The target is a response regulator receiver protein from an unclassified Rhizobium.

Target sequence: MQGHARYRRYSMSLITHACSAKGNVVKLTRNETTVLVVEDEALLRMDIVMSLESQGFIVHEASNADDAIEILDTHADIAVMFTDIDMPGSMDGLKLAIAVRDRWPPIKIIVTSGHSSLSDDLLPVEGRFFSKPYDHSRVACTILEMVAAG

Starting minibinder sequence: MPEEQLAIVERIVERLFVRVRRSRDADDPEIQRMLKRIEHLRDKIKRSPSEEGYERTLELLIYFIEELRERLR

Predicted structure:
Amino acid sequence: MQGHARYRRYSMSLITHACSAKGNVVKLTRNETTVLVVEDEALLRMDIVMSLESQGFIVHEASNADDAIEILDTHADIAVMFTDIDMPGSMDGLKLAIAVRDRWPPIKIIVTSGHSSLSDDLLPVEGRFFSKPYDHSRVACTILEMVAAG
Amino acid sequence: MPEEQLAIVERIVERLFVRVRRSRDADDPEIQRMLKRIEHLRDKIKRSPSEEGYERTLELLIYFIEELRERLR
């Protein structure tokens, strides 16, 4: 079961990435996981999107909650949403997270913020929290862990 | 903060270089012109991060980066 790199249990289909307990990422095959990134700041959005794409994820991006919902309405293959909660406009990322949990319950939710002292346990939905600035590799590993757990 | 923005810009530009180099379009003159324009604007904001016009140069840089990303889809 365990090697020195300490692979997570593999999915039933394809093995794309595995994370060790020490945070190392082992690239075994290609990535099938589709991620929605929601971030209003263009540089931050491009940075995380391009990082995830370089690690083999399929990434859709939105600059606001309304666009994110439209993408979710038209793409049934999204497995994880990674959203900023510090977005201006009609709906912030916590409200978006609640709406996604209600309307697309299989989707795993990751929330990020630069101004909040939230944690996984304090989120209004089941999910994971990252304070800014976040490590792109840790985000990628978290995505894979959440998908593997089902 | 210009230091944080510049670091992000550098990562994005480096990833664009890698993506172009690995693409079937690596030798496309249009792609190479787009990349050189991005490099020029990136160098410009690195030279004068507090100068008037920094925000306009950054806006142009973001626009051209997004244009190249779309072209490489």

All structures and changes in binding described here are predicted, not measured.

Should the binder adopt Q5N, L16F, I65V and R69F, the target is predicted to be held far more weakly. The first three positions keep their partners, target L43, M50 and M46 respectively. On helix 3, F69 gains contact with target V49 but cannot form the salt bridge that R69 makes to target E61, and binder L58 leaves target L43. The lost bridge is a plausible cost, though the four mutations cannot be separated.

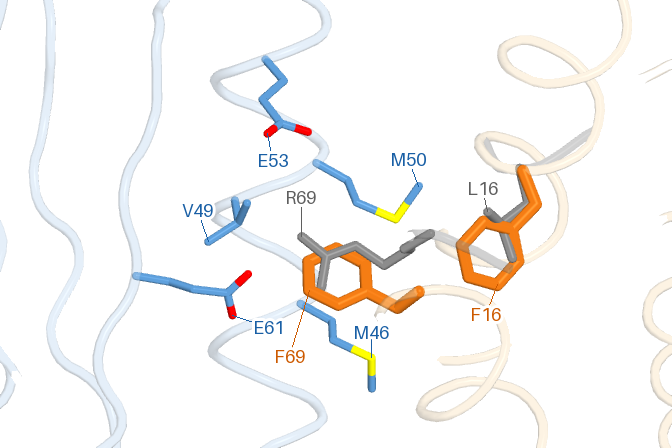
R69F and L16F beside target M46, V49, M50, E53 and E61, with old side chains gray, new ones orange and target residues blue. Throughout, dashed lines are the polar contacts of just the one model drawn; the discussion ignores those that don't recur across predictions.

Binding is evaluated for R69I alone, which hurts it in the model. Binder R69 lies against target M46 and M50 and pairs with target E61, whereas I69 keeps only M46. Arginine appears to do two jobs, covering the methionines with its long stem and meeting the acid with its charged tip.

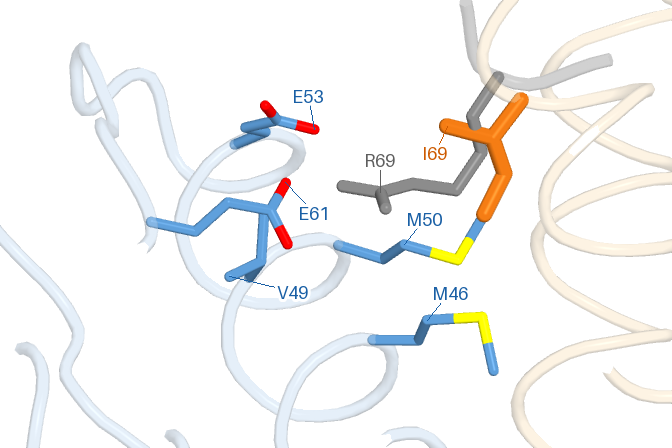
R69I beside target M46, V49, M50, E53 and E61.

V9F, L16F, R19E and E66S, when placed in the starting design, shift predicted binding very unfavorably. The new rings only graze target L43 and M50. Binder E19 turns a salt bridge with target E53 into a meeting of like charges, and S66 gives up the bridge to target R45. Binder R69 also switches from target E61 to E53. The disrupted charge pairing probably contributes to the loss.

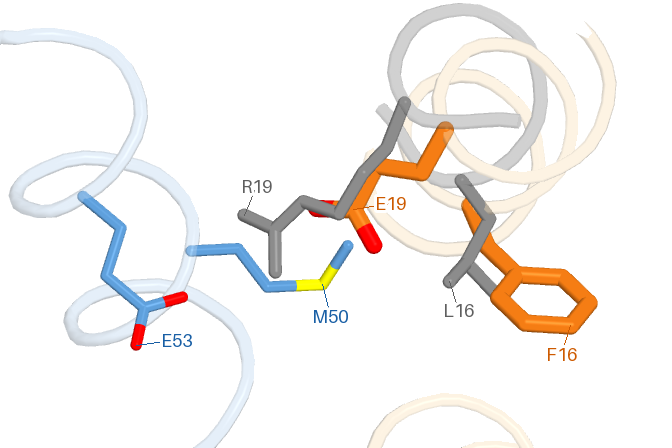
R19E and L16F beside target M50 and E53.

Owing to R11M, I12L, L16N and L58F, the modelled complex weakens greatly. This mutant cannot be placed reliably on the target, so its contacts are unknown. In the starting design, R11 pairs with target D47, I12 rests on target M46 and D47, and L16 and L58 cover target M50 and L43. A charge pair and several nonpolar contacts are thus put at risk together.

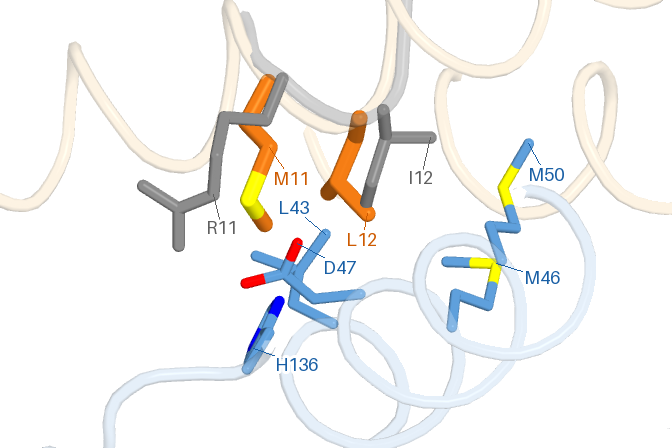
I12L and R11M, overlaid on the earlier design's pose, beside target L43, M46, D47, M50 and H136.

If E66L is introduced, the computed verdict for binding is impairment. Leucine on helix 3 still touches target M46, but the salt bridge to target R45 disappears. Since the mutation comes alone, it suggests that nonpolar contact cannot replace the carboxylate here.

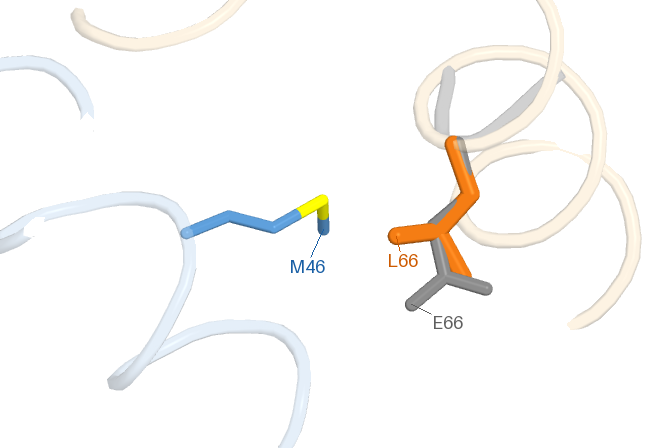
E66L beside target M46, with the old binder overlaid on the new pose.

Should Q5Y, I12V, I62T and L72V be adopted, the target is expected to be held more tightly. On helix 1, Y5 trades contact with target L43 for a hydrogen bond to target E41, while V12 keeps target M46 and D47 and adds L43. On helix 3, T62 only brushes target A42, L43 and M46, L58 eases away from target L43, and position 72 has no lasting partner before or after. The hydrogen bond or the fit of the smaller valine may explain the gain, but neither is tested alone. All four mutations are carried forward in the best design so far.

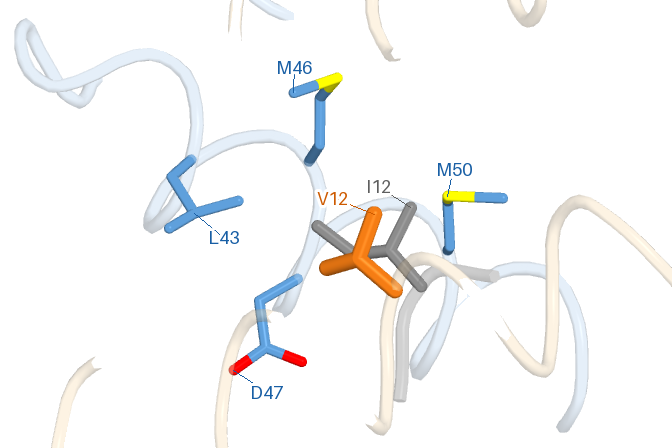
I12V beside target L43, M46, D47 and M50.

Binding is evaluated for I8V, R11H, R15F and L58F, which together are predicted to hurt it. Binder V8 adds target L44, and F58 settles against target L43. However, binder R11 and R15 both pair with target D47 in the best design so far, and neither replacement does. Histidine is shorter than arginine and mostly neutral, and the added nonpolar contact seems not to repay leaving this acid unpaired.

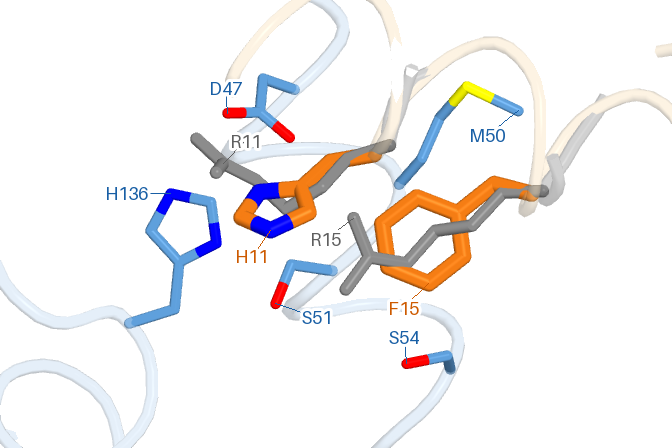
R15F and R11H beside target D47, M50, S51, S54 and H136.

R15L, when placed in the best design so far, leaves predicted binding about where it was. Leucine loses the salt bridge to target D47 but stays against target M50 and S51. Binder R11 retains its own bridge and gains contact with target H136, so one arginine may be enough for the aspartate. The mutation is not kept.

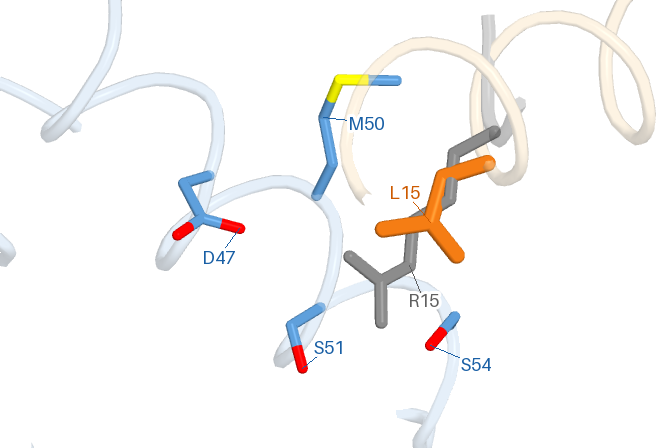
R15L beside target D47, M50, S51 and S54.

Owing to Y5L, I65W, E66M and R73H, the complex is predicted to weaken sharply. The large W65 spreads over target M46, V49 and M50 and hydrogen bonds to target E61. Yet binder Y5, E66 and the loop residue R73 lose their polar links to target E41, R45 and E61 respectively, and binder R69 leaves both methionines. Broader coverage by tryptophan apparently cannot make up for these losses.

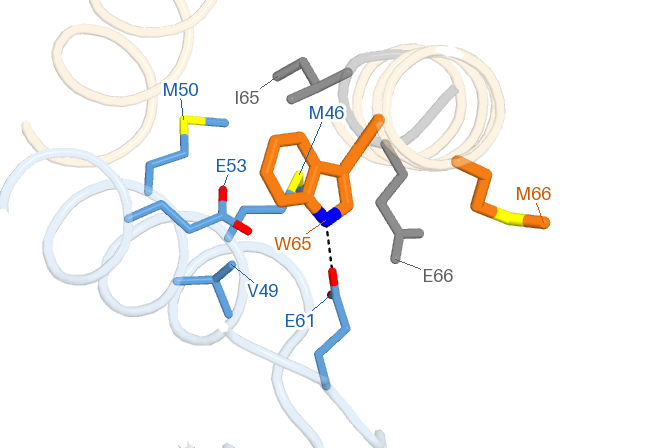
I65W and E66M beside target M46, V49, M50, E53 and E61, with the old binder overlaid on the new pose.

If I8N, R15L, E66F and R69V are introduced, the predicted verdict is severe impairment. No dependable arrangement of the complex emerges. R15L is tolerated alone, so suspicion falls on the others, which remove the binder charges facing target R45 and E61 and put a polar amide where I8 meets target L43.

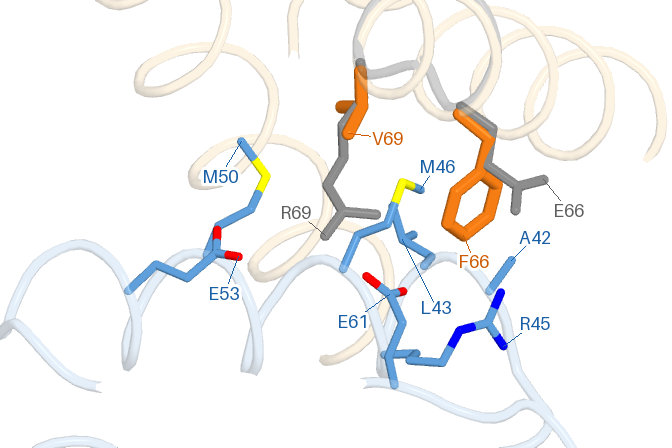
E66F and R69V, overlaid on the earlier design's pose, beside target A42, L43, R45, M46, M50, E53 and E61.

Should Y63Q be adopted, the model has the target held more tightly. Neither tyrosine nor glutamine at this helix 3 position makes a persistent contact with the target, so the contacts do not explain the gain. The mutation joins the best design so far.

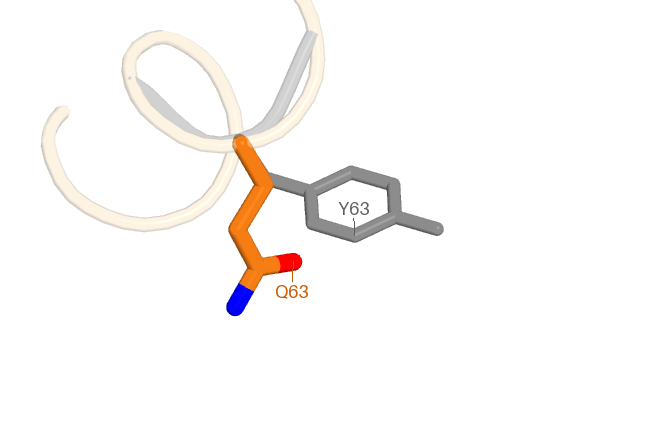
Y63Q on the binder, with no target residue near enough to be drawn.

Binding is evaluated for I65E, which hurts it badly in the prediction. Glutamate still touches target M46, as isoleucine does, but brings a negative charge close to target E61. Its binder neighbor E66 loses target R45 and M46, and V12 loses target L43. New hydrogen bonds from binder R15 and R19 to the target backbone do not compensate. Repulsion, along with the cost of holding a charge against methionine, probably unsettles this part of helix 3.

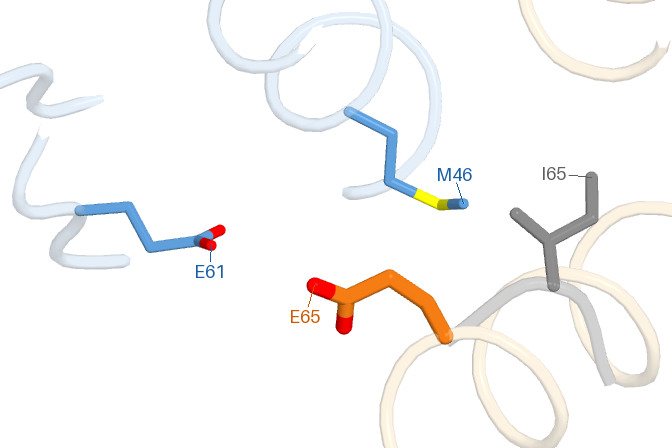
I65E beside target M46 and E61, with the old binder overlaid on the new pose.

I8L, L16G, T62V and E66Y, when placed in the best design so far, shift computed binding unfavorably. Contacts at binder positions 8 and 16 are unchanged, although glycine generally destabilizes a helix, and V62 exchanges target L43 for M46. Binder Y66 replaces the salt bridge with hydrogen bonds to target R45 and E61, while Y5 loses its bond to target E41. A neutral hydroxyl may be a poorer partner for arginine than a carboxylate, but this mutant does not isolate that effect.

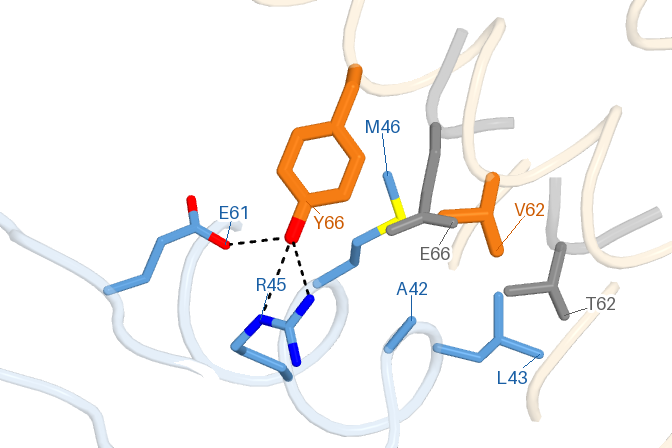
E66Y and T62V beside target A42, L43, R45, M46 and E61.

Owing to R11H, R19L, E66L and R73Y, the predicted complex becomes far weaker. The four original side chains form salt bridges to target D47, E53, R45 and E61 respectively, and all give way to largely uncharged ones. The mutant's position on the target is uncertain, as might follow if these pairs help to orient the binder.

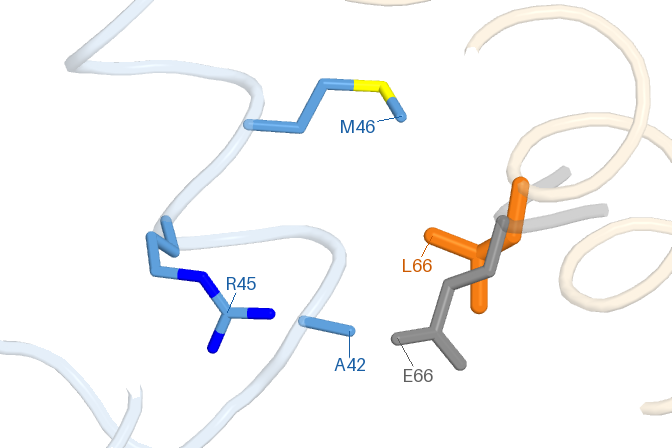
E66L beside target A42, R45 and M46.

If R15L is introduced again, now alongside Q63, the computed verdict is essentially no change. Here binder R15 has no salt bridge to lose and simply lies against target M50 and S51. Leucine keeps M50, while binder R11 gains target H136 and V9 loses target L43. Charge again seems dispensable at position 15, and the best design so far stays as it is.

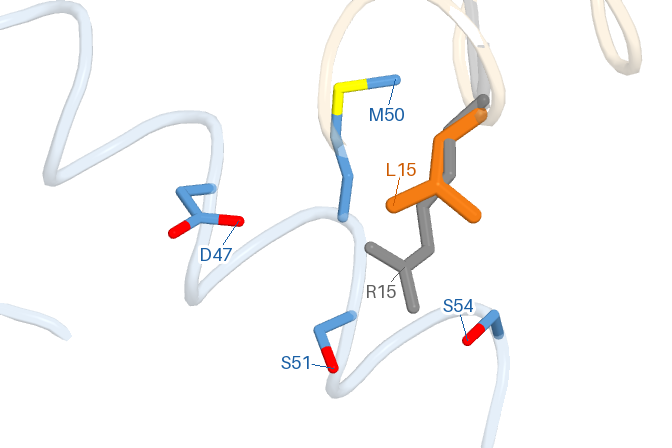
R15L beside target D47, M50, S51 and S54.

Should V12A, R15Y, E66K and R69M be adopted, the target is expected to be held far more weakly. The modelled placement is too uncertain to supply new contacts. Judging from the old ones, A12 offers less surface to target L43 and M46, K66 would face the like charge of target R45, and M69 cannot form a salt bridge with target E61.

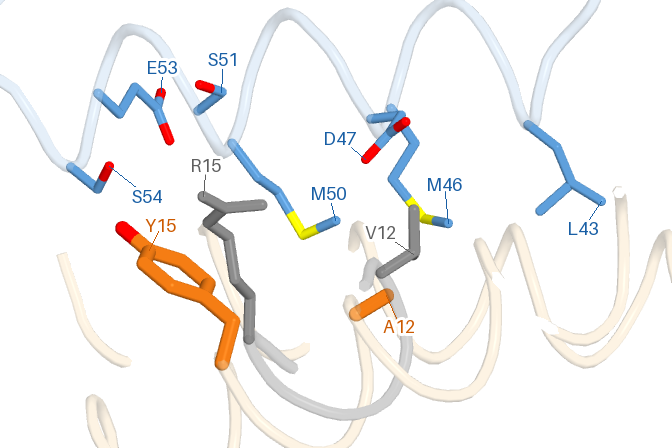
R15Y and V12A, overlaid on the earlier design's pose, beside target L43, M46, D47, M50, S51, E53 and S54.

The best design overall carries Q5Y, I12V, I62T, Y63Q and L72V. It is predicted to bind better than the starting design, and its interface is modelled with confidence.

Final sequence: MPEEYLAIVERVVERLFVRVRRSRDADDPEIQRMLKRIEHLRDKIKRSPSEEGYERTLELLTQFIEELRERVR

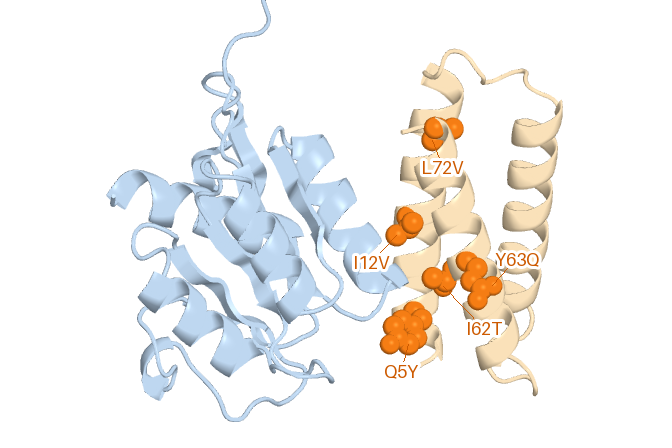
The whole final complex, with the target pale blue, the binder pale orange and side chains that differ from the start as orange spheres.

The predictions favor a binder that covers target L43, M46 and M50 with modest aliphatic side chains and pairs with the charges around them. Binder I8, V9 and V12 on helix 1 and I65 on helix 3 supply the cover, with the small T62 against target A42 and L43. The best supported charges are glutamate at binder position 66, facing target R45, and arginine at 69, reaching across the methionines to target E61. Binder R11, R19 and R73 pair with target D47, E53 and E61, and Y5 hydrogen bonds to target E41, though evidence for these comes only from combined mutations. Binder position 15 accepts arginine or leucine, and glutamine is favored over tyrosine at 63 for reasons the contacts do not reveal.

The predictions disfavor an acid at binder position 65 and the exchange of the salt bridges at 66 or 69 for nonpolar contact. With less certainty, they also argue against placing like charges opposite target R45 or E53, and against leaving target D47 without an arginine partner.